Target, a CSD domain-containing protein from Actinomycetota (possibly a single domain of it): MNGNVAEFDEAKGYGTVRTDDGRDLFFHCTRIADGSRTIAVGVNVEFEVVPGHNGRWEAIDICPC

Starting binder, a nanobody (VHH): QVQLVETGGGLVQAGGSLRLSCAASGNTSSIFLVGWYRQAPGKQRELVAAIFSEGYIYYADSVQGRFTISRDNAKNAVYLQMNSLTPEDTAVYFCNAELWGPGSTYPTEDYWGQGTQVTVSS

Co-folded model of the target and the binder:
Amino acid sequence: MNGNVAEFDEAKGYGTVRTDDGRDLFFHCTRIADGSRTIAVGVNVEFEVVPGHNGRWEAIDICPC
Amino acid sequence: QVQLVETGGGLVQAGGSLRLSCAASGNTSSIFLVGWYRQAPGKQRELVAAIFSEGYIYYADSVQGRFTISRDNAKNAVYLQMNSLTPEDTAVYFCNAELWGPGSTYPTEDYWGQGTQVTVSS
């Protein structure tokens, strides 16, 4: 799936990716594909989507491509 | 409001195939994804497959390679082609539609069909 990083709280280690149709998915910084645990707000990303905890879908394997 | 109607369930022998259909009506333009769930007697309902409005598809590991989810936008319908069925696939299958508003990381509304029974005999 394609989108961009909409929010990232570096201190808490989580954020949201925005899909191309304007919907947000939660991600944890451990799911950033390069292992860096940081990512710039506004960058374009590719990602996979899986069922997560708390009844929501989550983004994983987040790659700034 | 969104209404969902499942069809295509029935009795099939092991190794057989069934195609489930989920017809959606009402305010369908807000649907972010459609999922197929199943619930066997005495078990919790489990996610089987989902298709997102962008065309992204998710499969549970237990059905990967045997089940195929697809969509016909002209008919507002989602299909689940189930091949190589085993008795462990016996369940009531439910269609679910999730509606997400902008800026939310979880559904604001979701809707369920009444379910269709799939029974796989040995």

The site lies mostly on target strands, covering M1, R18, T19, G22 to L25, F47 to P51 and W57, plus loop residues D20 and D21. Each chain is numbered sequentially, without an antibody scheme. All structures and outcomes here are computed, not measured. Each mutant is built on and compared with the current lead, initially the starting nanobody.

## Mutant 1

Might the T105G mutant be expected to bind the target more poorly?

Result: Yes, poorer binding is expected. In CDR3, T105 rests against target D24, L25 and F26 and hydrogen-bonds to target R56. Glycine only grazes D24, and a new backbone bond between binder G103 and target G22 apparently cannot compensate. T105 stays.

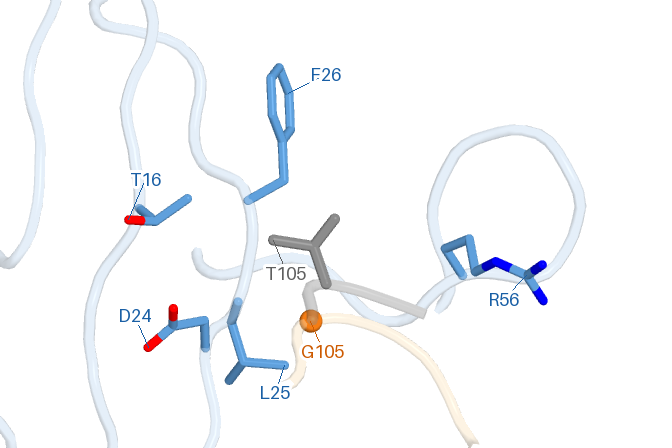
T105G beside target D24, L25, F26 and R56, with the old side chain gray, the new residue orange and target residues blue. Only one of the repeated predictions is pictured each time, with dashes for its possible hydrogen bonds; the description keeps to bonds found in a majority of the models.

## Mutant 2

What is the predicted verdict on G103N?

Result: Neutral. G103 in CDR3 skims target G22 and D24, whereas asparagine hydrogen-bonds to target R18. That bond may only repay the cost of displacing water. The current lead stands.

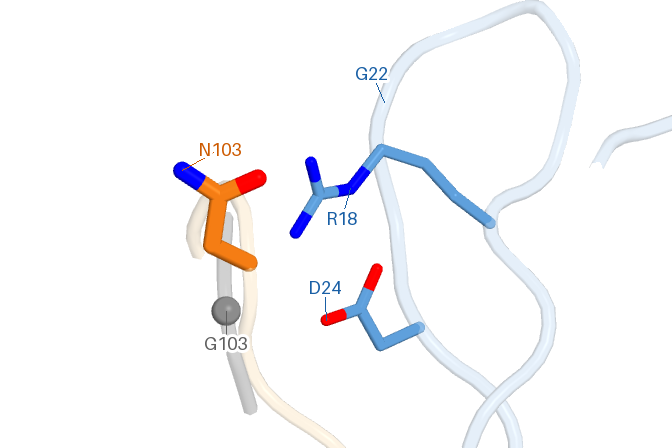
G103N with target R18, G22 and D24.

## Mutant 3

Would I31M make modelled binding worse or better?

Result: Neither. I31 in CDR1 hardly reaches target R23, and methionine finds no lasting partner, so little seems at stake. Binder E54 loses its hydrogen bond to target T19 without evident cost. I31 stays.

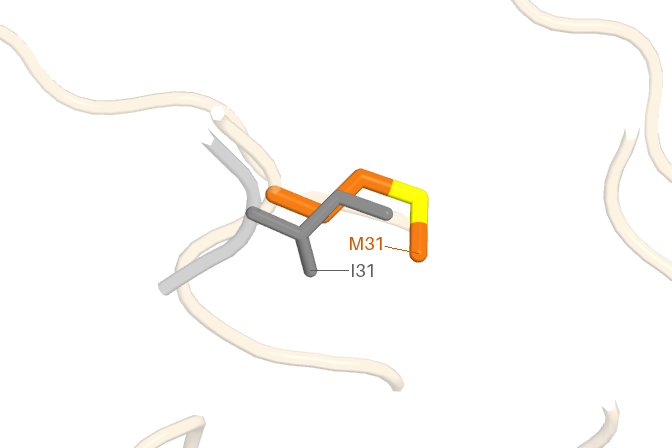
I31M, with no target residue near enough to draw.

## Mutant 4

Does Y56R raise predicted binding?

Result: It doesn't; it lowers it. Y56 in CDR2 lies against target M1, E48 and V49, hydrogen-bonding to E48 and the V49 backbone. The mutant cannot be placed reliably, suggesting that a charge complementary to E48 is no substitute for the ring. Y56 stays.

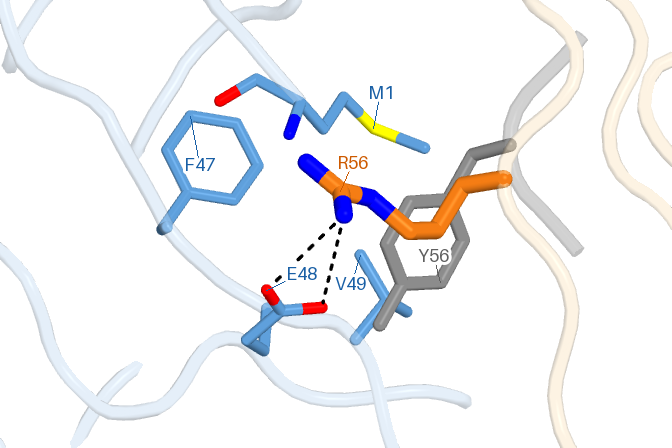
Y56R with target M1, F47, E48 and V49.

## Mutant 5

Is computed binding lower or higher after F32Y with Y106Q?

Result: Higher, and this becomes the current lead. In CDR1, tyrosine leans on target R23 as phenylalanine does, while in CDR3, glutamine largely gives up Y106's contact with target R56. These contacts do not explain the gain, and neither mutation can be credited alone.

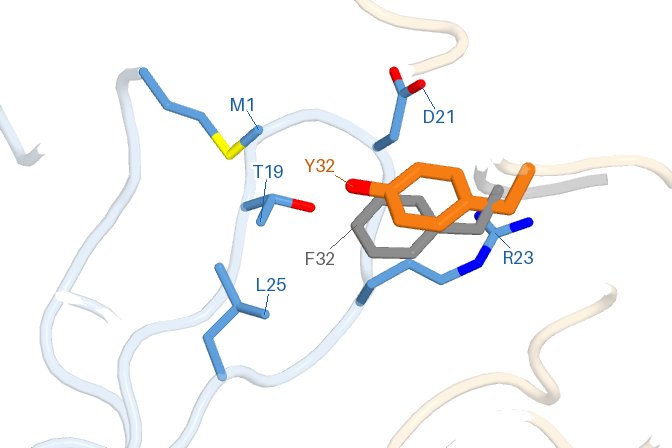
F32Y with target D21, R23 and L25.

## Mutant 6

Might S30G be expected to weaken binding?

Result: No; it should bind better, and it joins the current lead. S30 in CDR1 has no stable target contact by this stage, and glycine merely brushes target R23. Glycine's backbone freedom may let the loop settle more comfortably.

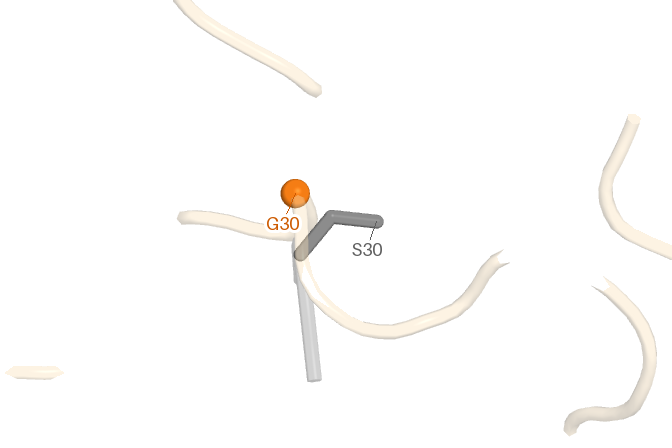
S30G, with no target residue within drawing range.

## Mutant 7

What is the computed verdict on G30P?

Result: Strongly detrimental, so G30 stays. Its light touch on target R23 disappears and the binder shifts. Binder T105 gains hydrogen bonds to target D24, but E54 loses contacts with target T19 and D21, and W100 with target L25. Proline's rigid backbone plausibly distorts CDR1.

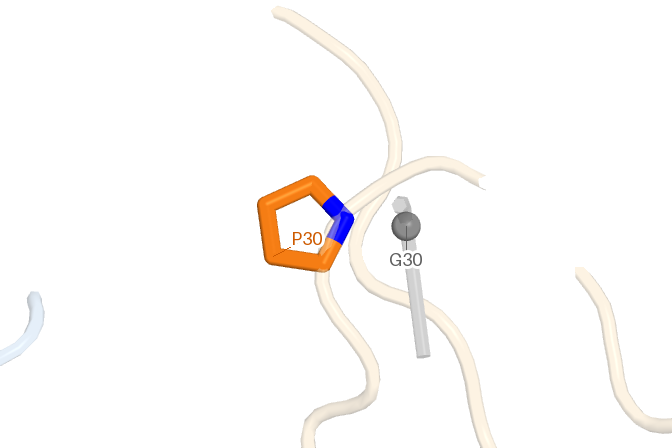
G30P, with no target residue close enough to show.

## Mutant 8

Would Y32Q make predicted binding worse or better?

Result: Far worse. Y32 lies against target R23, whereas the glutamine mutant has no dependable placement. An aromatic face probably suits arginine's flat, charged end better than a flexible amide does. Y32 stays.

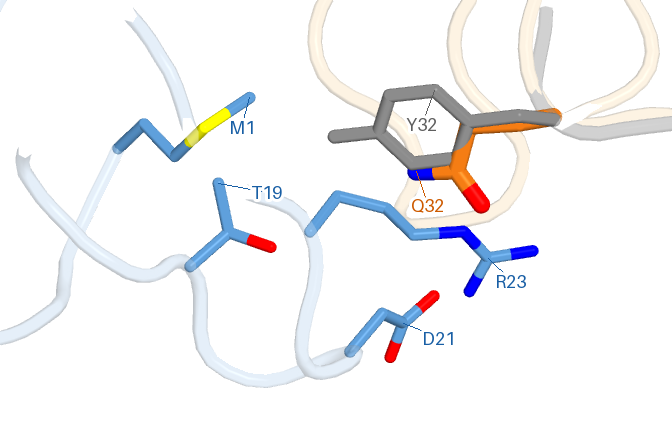
Y32Q overlaid on the current lead's pose, with target M1, T19, D21 and R23.

## Mutant 9

Does S53Y with Y56N raise modelled binding?

Result: It doesn't; it lowers it sharply. In CDR2, S53 hydrogen-bonds to target D21, and Y56 covers target M1, E48 and V49. The mutant's position is uncertain. Tyrosine may crowd D21, or asparagine may fall short of the strand, but the effects cannot be separated. Neither is kept.

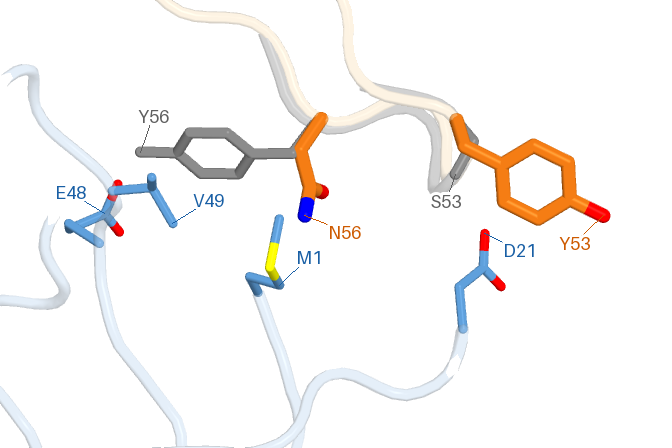
S53Y and Y56N on the current lead's pose, with target M1, D21, E48 and V49.

## Mutant 10

Is expected binding lower or higher after F52Y?

Result: Much lower. F52 in CDR2 nestles among target M1, V49 and W57, and no convincing complex emerges with tyrosine. The added hydroxyl probably lacks room or a polar partner in this hydrophobic patch. F52 stays.

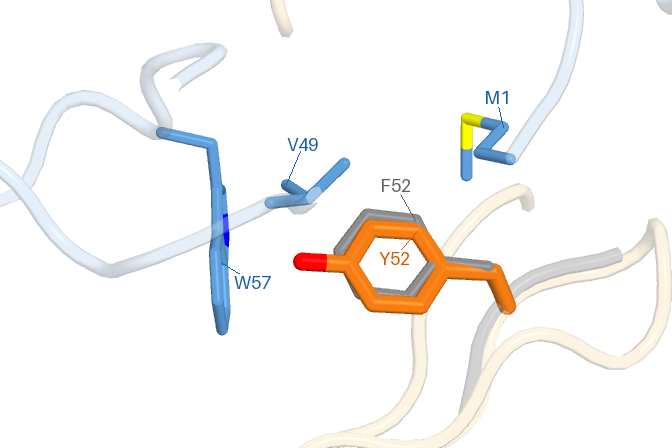
F52Y on the current lead's pose, with target M1, V49 and W57.

## Mutant 11

Might L33F with Y58W be expected to bind more poorly?

Result: Yes, far poorer binding is expected. L33 in CDR1 meets target W57, and Y58 in CDR2 covers target V50, P51 and W57. The mutant has no reliable docking arrangement. Either larger side chain could overfill the space around W57, and both are dropped.

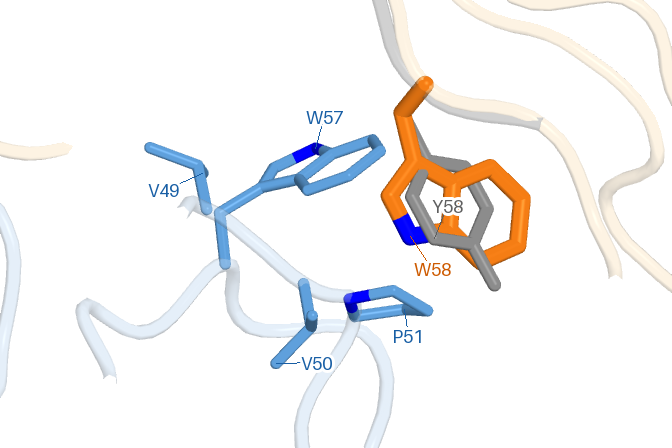
Y58W on the current lead's pose, with target V49, V50, P51 and W57.

## Mutant 12

What is the modelled verdict on Y32W?

Result: Detrimental. Tryptophan keeps tyrosine's contact with target R23 and adds target L25, while binder E98 gains a hydrogen bond to target W57. The contacts leave the decline unexplained, a reminder that extra ones need not help. Y32 stays.

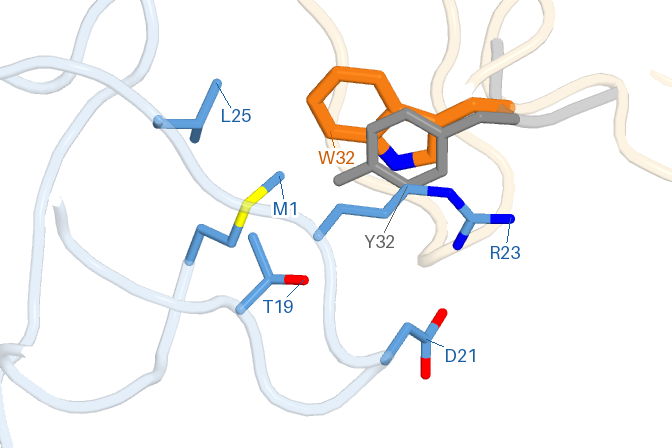
Y32W with target D21, R23 and L25.

## Mutant 13

Would P102L with T105S make computed binding worse or better?

Result: Better, and both CDR3 mutations enter the current lead. P102 only skims target G22, whereas leucine settles against target R23. Serine keeps T105's contact with target D24 but gives up L25 and F26. Leucine may cover arginine's hydrocarbon stem usefully, though neither mutation is tested alone.

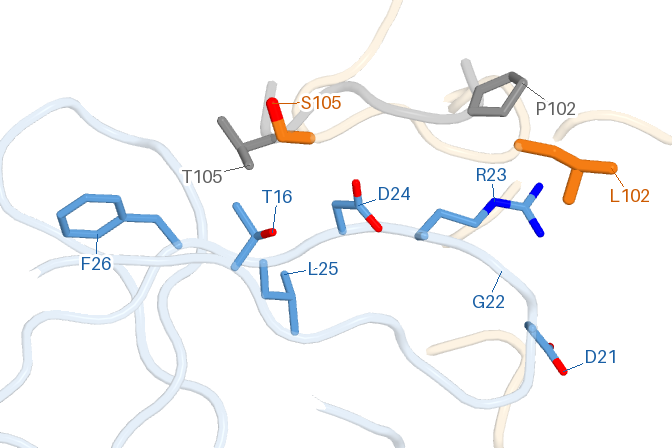
P102L and T105S with target G22, R23, D24, L25 and F26.

## Mutant 14

Does W100Y raise predicted binding?

Result: It doesn't; it lowers it greatly. W100 in CDR3 spans target R23, L25 and W57, with a backbone hydrogen bond to R23. Tyrosine retains only the packing against R23. Binder E54 also loses contacts with target T19 and D21, and binder S104 its backbone bond to target D24. The smaller ring seems unable to bridge the site, and W100 stays.

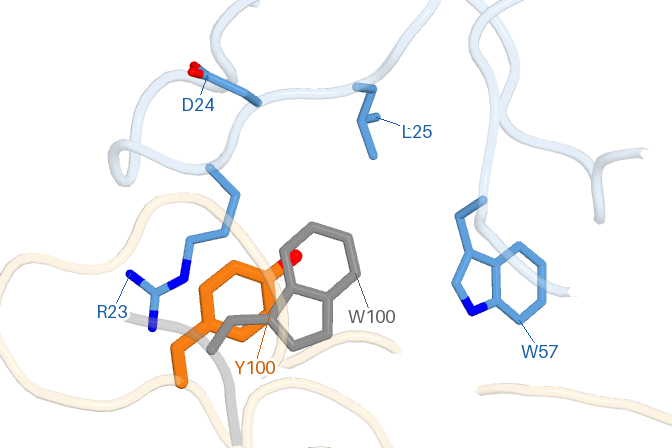
W100Y with target R23, D24, L25 and W57.

## Mutant 15

Is modelled binding lower or higher after Y56M with Y58D?

Result: Far lower. Together these tyrosines cover target M1, E48 to P51 and W57, and without them the binder cannot be positioned with confidence. Lost ring surface, lost hydrogen bonds or a charge beside nonpolar residues could each contribute. Both tyrosines stay.

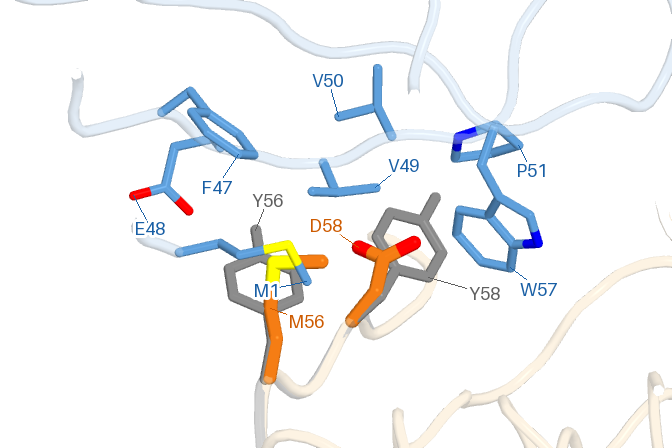
Y56M and Y58D on the current lead's pose, with target M1, E48 to P51 and W57.

## Mutant 16

Might Y32E with G103S be expected to weaken binding?

Result: Yes, much weaker binding is expected. Y32 rests on target R23, and G103 bonds backbone to backbone with target G22; the mutant yields no trustworthy complex. Losing the ring may hurt, as with Y32Q, despite glutamate's complementary charge, but serine could also disturb CDR3. Neither is kept.

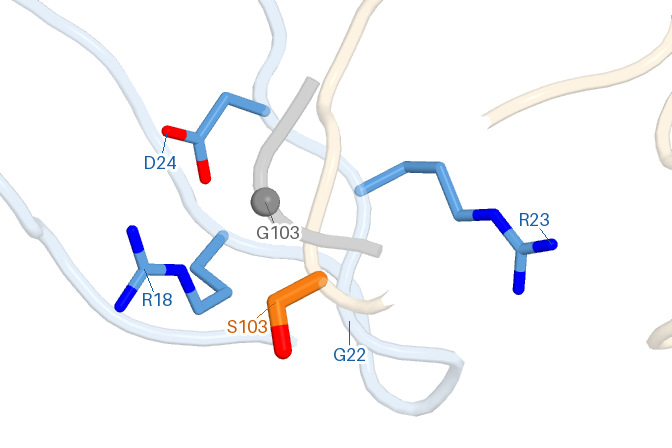
G103S on the current lead's pose, with target R18, G22, R23 and D24.

## What the predictions favor

The best design is mutant 13, carrying S30G, F32Y, P102L, T105S and Y106Q: QVQLVETGGGLVQAGGSLRLSCAASGNTSGIYLVGWYRQAPGKQRELVAAIFSEGYIYYADSVQGRFTISRDNAKNAVYLQMNSLTPEDTAVYFCNAELWGLGSSQPTEDYWGQGTQVTVSS

It is predicted to bind far better than the starting nanobody, with moderate confidence in the modelled interface.

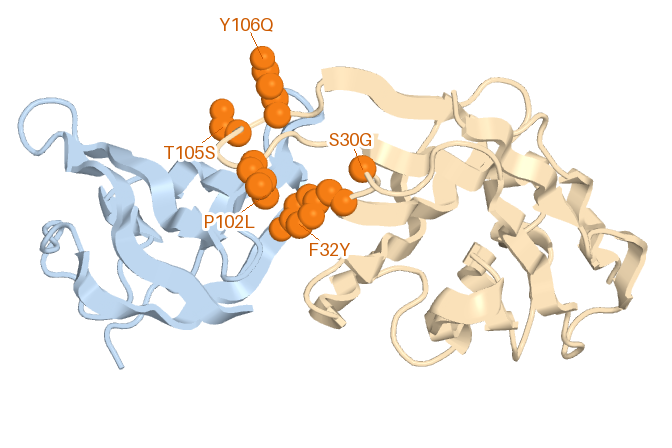
The final complex, with the target pale blue, the binder pale orange and side chains that differ from the start as orange spheres.

The predictions favor close hydrophobic packing around target W57, supplied by binder L33, L47, A50, F52, Y58 and W100. Single mutations support phenylalanine at binder position 52, tryptophan at 100, and tyrosine at 56, where it both packs and hydrogen-bonds. Evidence for keeping L33, Y58 and the small, polar S53 comes only from paired mutations.

Around target R23, they favor tyrosine at binder position 32, flexible glycine at 30, and L102 together with S105, while the binder's G103 and S104 backbones bond to target G22 and D24. They disfavor proline at 30, glutamine or tryptophan at 32, a hydroxyl at 52, a smaller ring at 100, glycine at 105, and trading interface rings for charges.